The surface this binder covers is a stretch of helices and loops, rich in arginine and dotted with tryptophan, on a DUF4817 domain-containing protein from Endopterygota. The binder is an 83-residue minibinder. Every structure and binding effect described here comes from computation, not measurement.

Target sequence: MATFSNEEYSDMLLVYGKADCVARAAQRMYQERYPNRRVPGRNTYQNTYRRLRETGRLDNVTRGIVVRHNVEVDERILALFEEDPTRSVRDVASLLEISTWKVWNVLRQNNKYAFHYTPVQGLENNDFDNRVRFCRFLLHTDVDDPDFLKSILWTDESKFTKEGILNLHNLHHWSSKDQNPKVKQQRSFQRRFSVNVWAGVIGNNVIGPHYLPDNLNGDNYLFFLQNELPELMAELPIFNENRRIVFQHDGCPAHWRVTVREHLDNVFPNSWIGRDGPIAWPPRLPDLTPLDFYIWGRAKAIVYATEVETREELIQRIEDAFVTIRQEMNLHTTTVEVRDRCRACIRNRGQQFEQDL

Starting binder: MTKEEILGLPIDDLFDAIAEYFDIDLDDIFDNPDRRIELYDEGDEDNGQLYLIVYLGDYIYEVEMRQEDGRITDITLDKRPRR

What does G43E + D74E do to the starting design? Binder G43 sits in a loop without steady target contact, and D74, on strand 4, grazes target N215 and N217. The pair is computed to be unfavorable, and the starting design stays. No reliable pose emerges, so contacts cannot show which replacement is responsible.

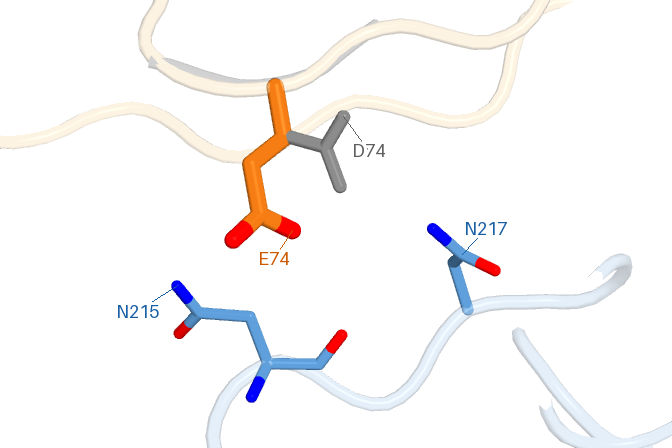
D74E beside target N215 and N217, with the old side chain gray, the new one orange and target residues blue. The close-ups each come from a single predicted structure, whose polar contacts are dashed; the description keeps to bonds found in a majority of the models.

How does E5P + G43E + Q49H + R66F compare? Binder loop residues E5 and G43 have no lasting contacts, Q49 on strand 2 lies against target P253, and R66 on strand 3 hydrogen-bonds to the backbone of target L216. This candidate scores far above the start and becomes the best design so far. H49 covers target P253 and A254, F66 rests on target N215, P5 brushes target M1, and E43 stays free. The two new rings may fit these uncharged loop and helix residues better, though no replacement is isolated. G43E is evidently tolerable here, which casts some suspicion on D74E.

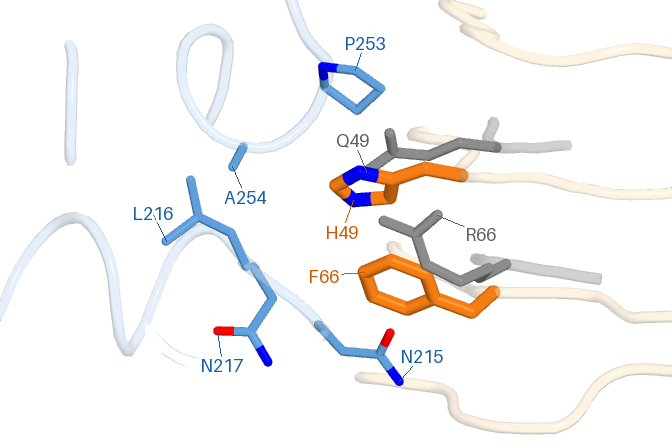
Q49H and R66F with target N215, L216, N217, P253 and A254.

What follows from A19S + D25V + F30M + L50V? Binder A19, in helix 1, skims target N43, and loop residue D25 pairs with target R42. F30, in helix 2, nestles among target V89, R90, T100 and W104, while L50, on strand 2, meets target W101. The set is predicted to weaken binding and is dropped. S19 gains a hydrogen bond to target N47, but V25 trades its salt bridge for contact with target N43, M30 keeps only T100, and V50 leaves W101. Lost nonpolar packing and charge pairing probably outweigh the gains.

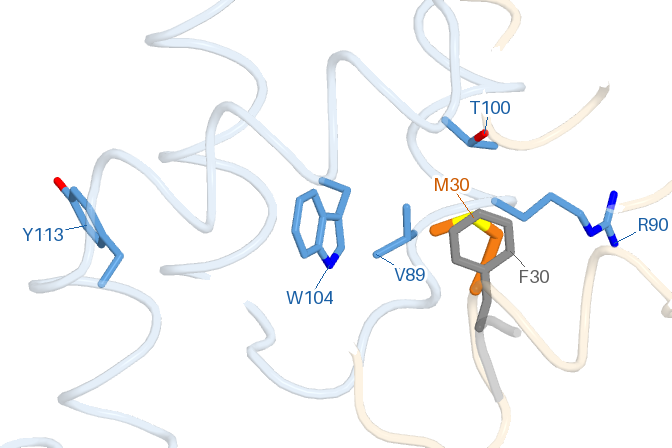
F30M among target V89, R90, T100, W104 and Y113.

Where does I37K + E62R lead? Binder I37, on strand 1, leans on target W104, and E62, on strand 3, touches target V258 and hydrogen-bonds to its backbone. The candidate is expected to be a much weaker binder than the best design so far, and has no dependable pose. Both replacements bring positive charge toward an arginine-rich surface, so repulsion is a plausible cause.

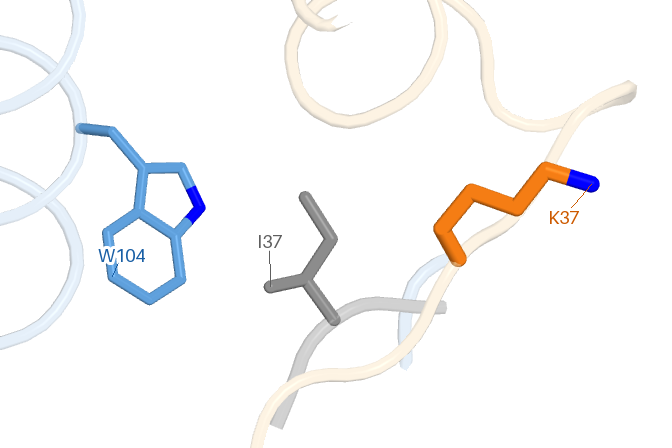
I37K next to target W104.

And F30D + Y51D? Binder F30 occupies the patch around target V89 and W104. Y51, on strand 2, lies across target P253, W256 and R257 and hydrogen-bonds to the V258 backbone. The pair is predicted to destabilize the complex severely, leaving the placement uncertain. Aspartate is small and costly to bury, so even on a positive target it is probably a poor substitute for an aromatic ring.

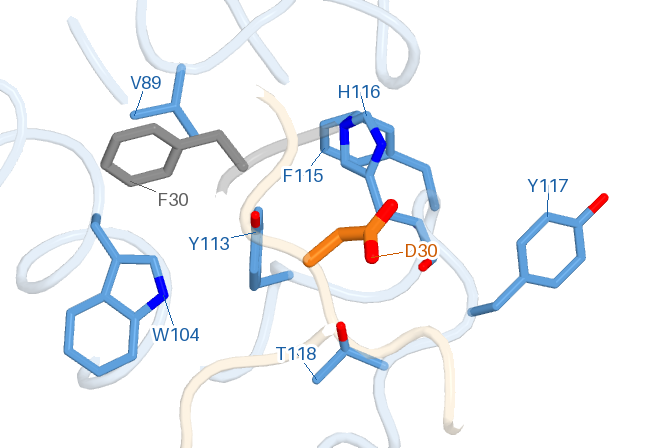
F30D with target V89, W104, Y113, F115, H116, Y117 and T118.

What is the effect of D16L + H49A? Binder D16, in helix 1, forms a salt bridge with target R63, and H49 covers target P253 and A254. This candidate scores far below the best design so far and yields no trustworthy pose. Leucine cannot pair with arginine, and alanine offers much less surface than histidine. Either loss could matter.

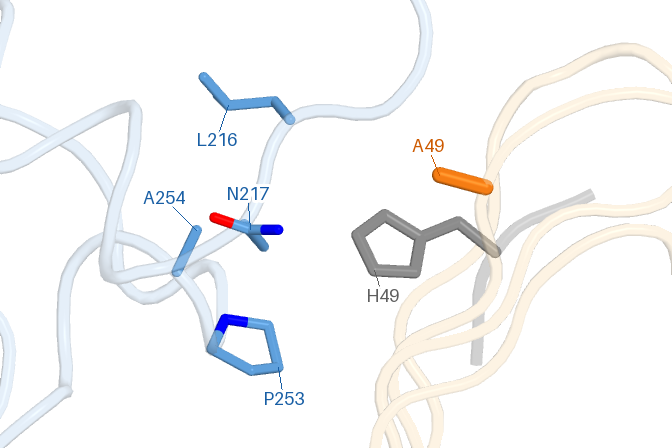
H49A near target L216, N217, P253 and A254.

How does L26V fare alone? Binder L26, in helix 2, presses against target R90 and makes a backbone hydrogen bond to target N43. The replacement is computed to be strongly unfavorable. V26 still reaches R90, but the N43 bond disappears, the binder shifts, and its P10 leaves target G64, I65 and V66. Valine is shorter and less suited to helices, which suggests that leucine's shape helps seat helix 2.

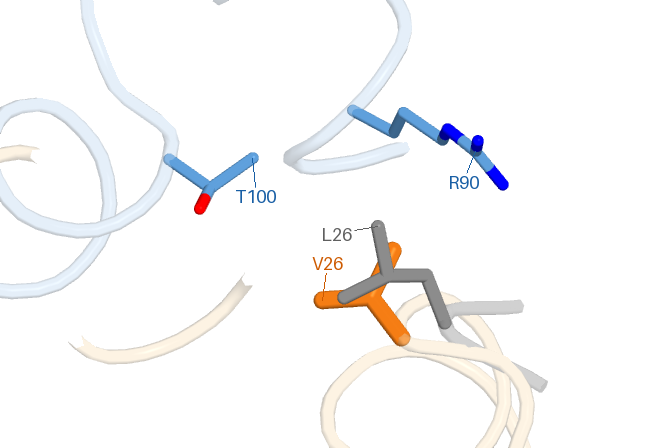
L26V beside target R90 and T100.

What happens with E64F + F66N, both on strand 3? Binder E64 makes a salt bridge with target R257, hydrogen-bonds to the G218 backbone and touches N217. Binder F66 rests on target N215. Binding is predicted to weaken sharply, and no pose can be assigned with confidence. Phenylalanine cannot reproduce glutamate's polar bonds, and asparagine lacks the ring's broad face, but their shares of the loss are unknown.

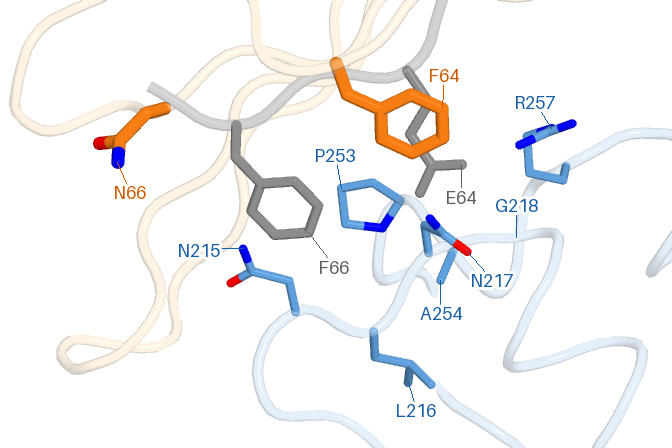
E64F and F66N with target N215, L216, N217, G218, P253, A254 and R257.

What comes of Y40S + D78E? Binder loop residue Y40 spreads over target G251, C252, P253, W256 and R275 and hydrogen-bonds to the G251 backbone. Binder D78, on strand 4, pairs with target R257 but also lies near the like-charged D219. The candidate is predicted to stabilize the complex and becomes the best design so far. S40 keeps the G251 bond and the P253 contact, while E78 makes no steady contact. The pose shifts, with binder D31 bonding to target S88, the binder's L39 backbone bonding to target R275, and binder P10 losing its packing. Less bulk at position 40 or relief from D219 repulsion might explain the gain.

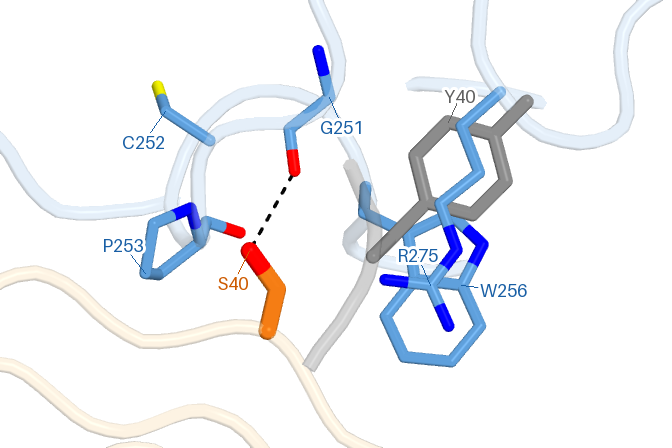
Y40S with target G251, C252, P253, W256 and R275.

What does E43Q change? Binder loop residue E43 touches the target through a backbone-to-backbone hydrogen bond with G41. The replacement is computed to be favorable and is carried forward. Q43 has no steady contact, but in the shifted pose binder L9 meets target M1 and binder P10 returns to target G64 and I65, while the bond to S88 is lost. The benefit seems indirect, since local contacts do not explain it.

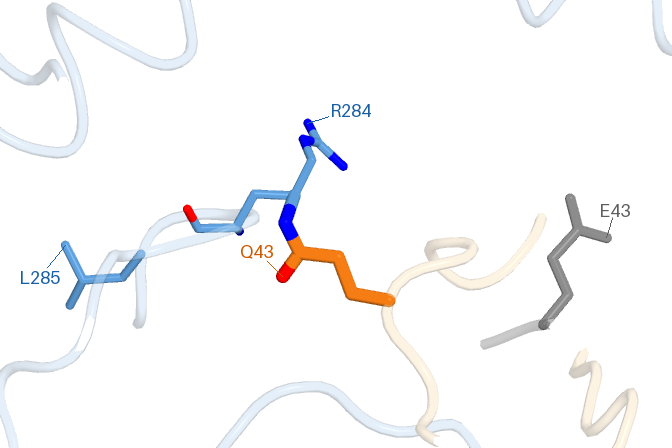
E43Q with target R284 and L285.

How does the complex respond to A19Y + D27K? Binder A19 only skims target N43, whereas D27, in helix 2, forms salt bridges with target R50 and R90. A much weaker binder than the best design so far is expected. Y19 finds no steady partner, and K27 touches R90 without either salt bridge. The binder moves, losing the contacts of its L9 and P10. Reversing a charge between arginines is the likelier cause, though it is not tested alone.

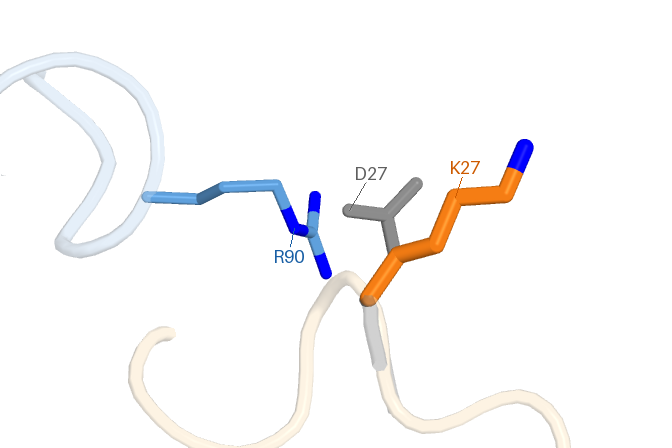
D27K beside target R90.

What does the extra hydroxyl of F15Y do? Binder F15, in helix 1, sits against target W101 and W104. The candidate scores far below the best design so far. Y15 still meets both tryptophans, but the pose shifts and binder L9 and P10 lose their hold. The hydroxyl may be hard to accommodate at this nonpolar site, although the contacts show no direct conflict.

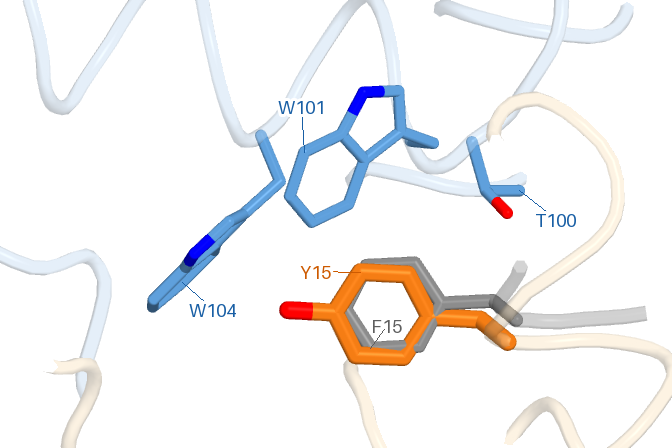
F15Y with target T100, W101 and W104.

What about D12E + L26E? Binder D12, in helix 1, touches target V67 and S99 and hydrogen-bonds to the latter. Binder L26 rests on target R90 and bonds to N43. The pair is predicted to destabilize the complex greatly. In a shifted pose, E12 retains only packing against S99, E26 moves to hydrogen-bond with target T100, and binder L9 and P10 disengage. The longer acid may spoil the geometry at position 12, and position 26 again appears to suit leucine.

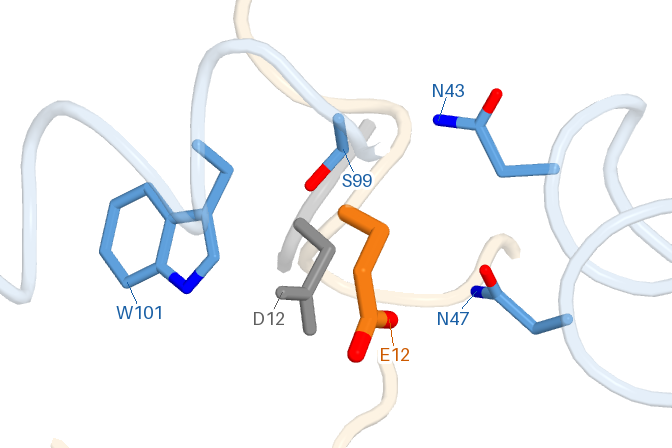
D12E with target N43, N47, S99 and W101.

Where does L39V stand? Binder L39, on strand 1, touches target W101, W104 and R108. Predicted binding is essentially unchanged, so the best design so far keeps its leucine. V39 gives up W101 but holds the other two and makes a backbone hydrogen bond to target R275, while binder D31 bonds to target S88. Valine suits strands, and these gains may offset its shorter reach.

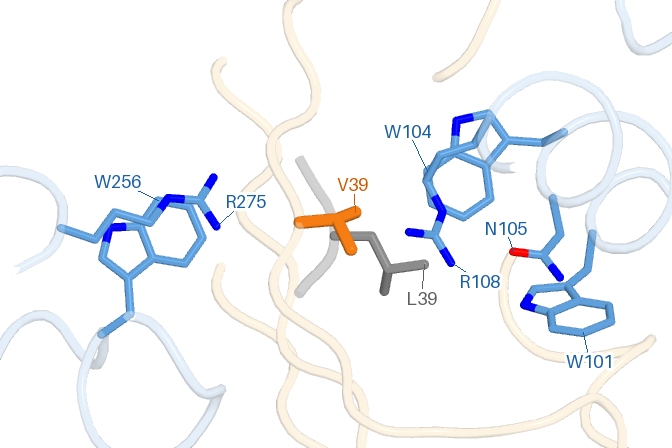
L39V with target W101, W104, N105, R108, W256 and R275.

What results from F15R + L39F? Binder F15 and L39 both lie against target W101 and W104, and L39 also reaches R108. The combination is computed to be highly unfavorable. The binder adopts a different pose, where R15 has no steady contact and F39 makes only a backbone hydrogen bond to target R275. Charge at position 15, bulk at position 39, or both probably disrupt packing on the tryptophans.

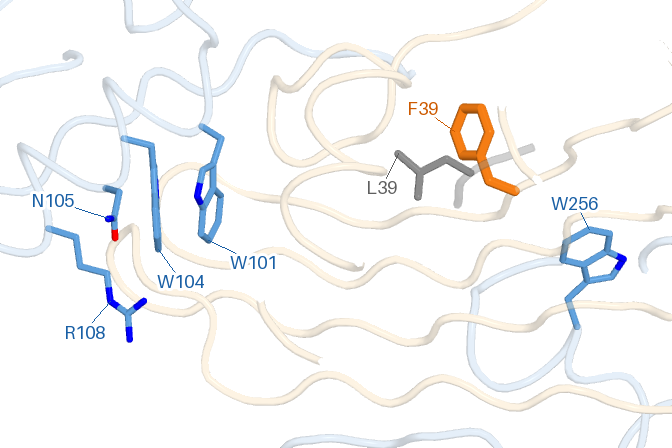
L39F with target W101, W104, N105, R108 and W256.

How does L26M + E62L turn out? Binder L26 contacts target R90 and N43, and binder E62 now pairs with target R257 as well as bonding to the V258 backbone. The candidate is predicted to weaken binding greatly and gives no reliable pose. Leucine cannot make glutamate's polar bonds, and flexible methionine may seat helix 2 less well. Their effects cannot be separated.

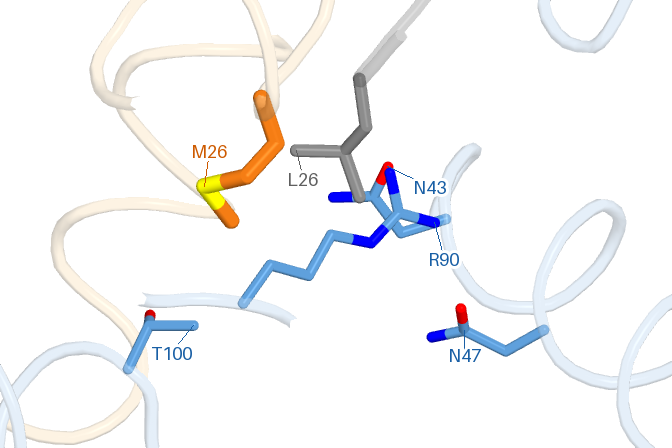
L26M with target N43, N47, R90 and T100.

The overall best design carries E5P + Y40S + G43Q + Q49H + R66F + D78E. It scores far above the start, and its modelled interface is confident.

Final binder: MTKEPILGLPIDDLFDAIAEYFDIDLDDIFDNPDRRIELSDEQDEDNGHLYLIVYLGDYIYEVEMFQEDGRITDITLEKRPRR

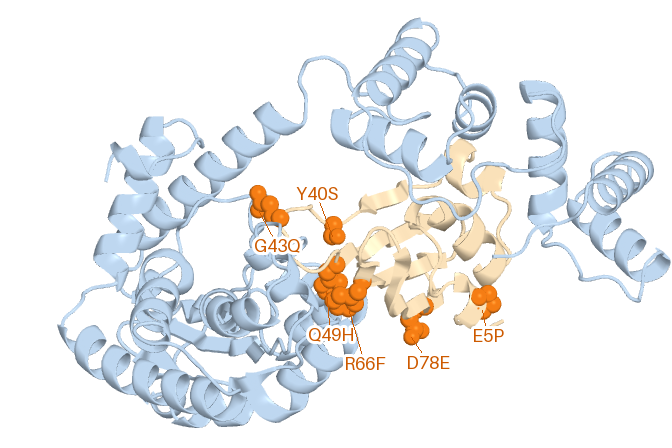
The final complex, with the target pale blue, the binder pale orange and side chains that differ from the start as orange spheres.

The predictions favor a nonpolar core against target W101, W104 and the nearby V89, R90 and T100. The binder supplies it with phenylalanine at 15 and 30, leucine at 26, isoleucine at 37, and leucine or valine at 39. On the patch from target N215 to V258, they favor rings at binder 49, 51 and 66, with room for a small serine at 40.

Around these patches, the favored design places binder D27 against target R50 and R90, binder E62 and E64 against target R257, and binder D12 at target S99. At loop position 43, neutral glutamine is preferred to glutamate. Much of this advice rests on combined replacements, and the firmest single-position warnings are against tyrosine at 15 and valine at 26. More broadly, the predictions argue against adding positive charge opposite the arginines, removing the acids that pair with them, or putting charged side chains into the nonpolar core.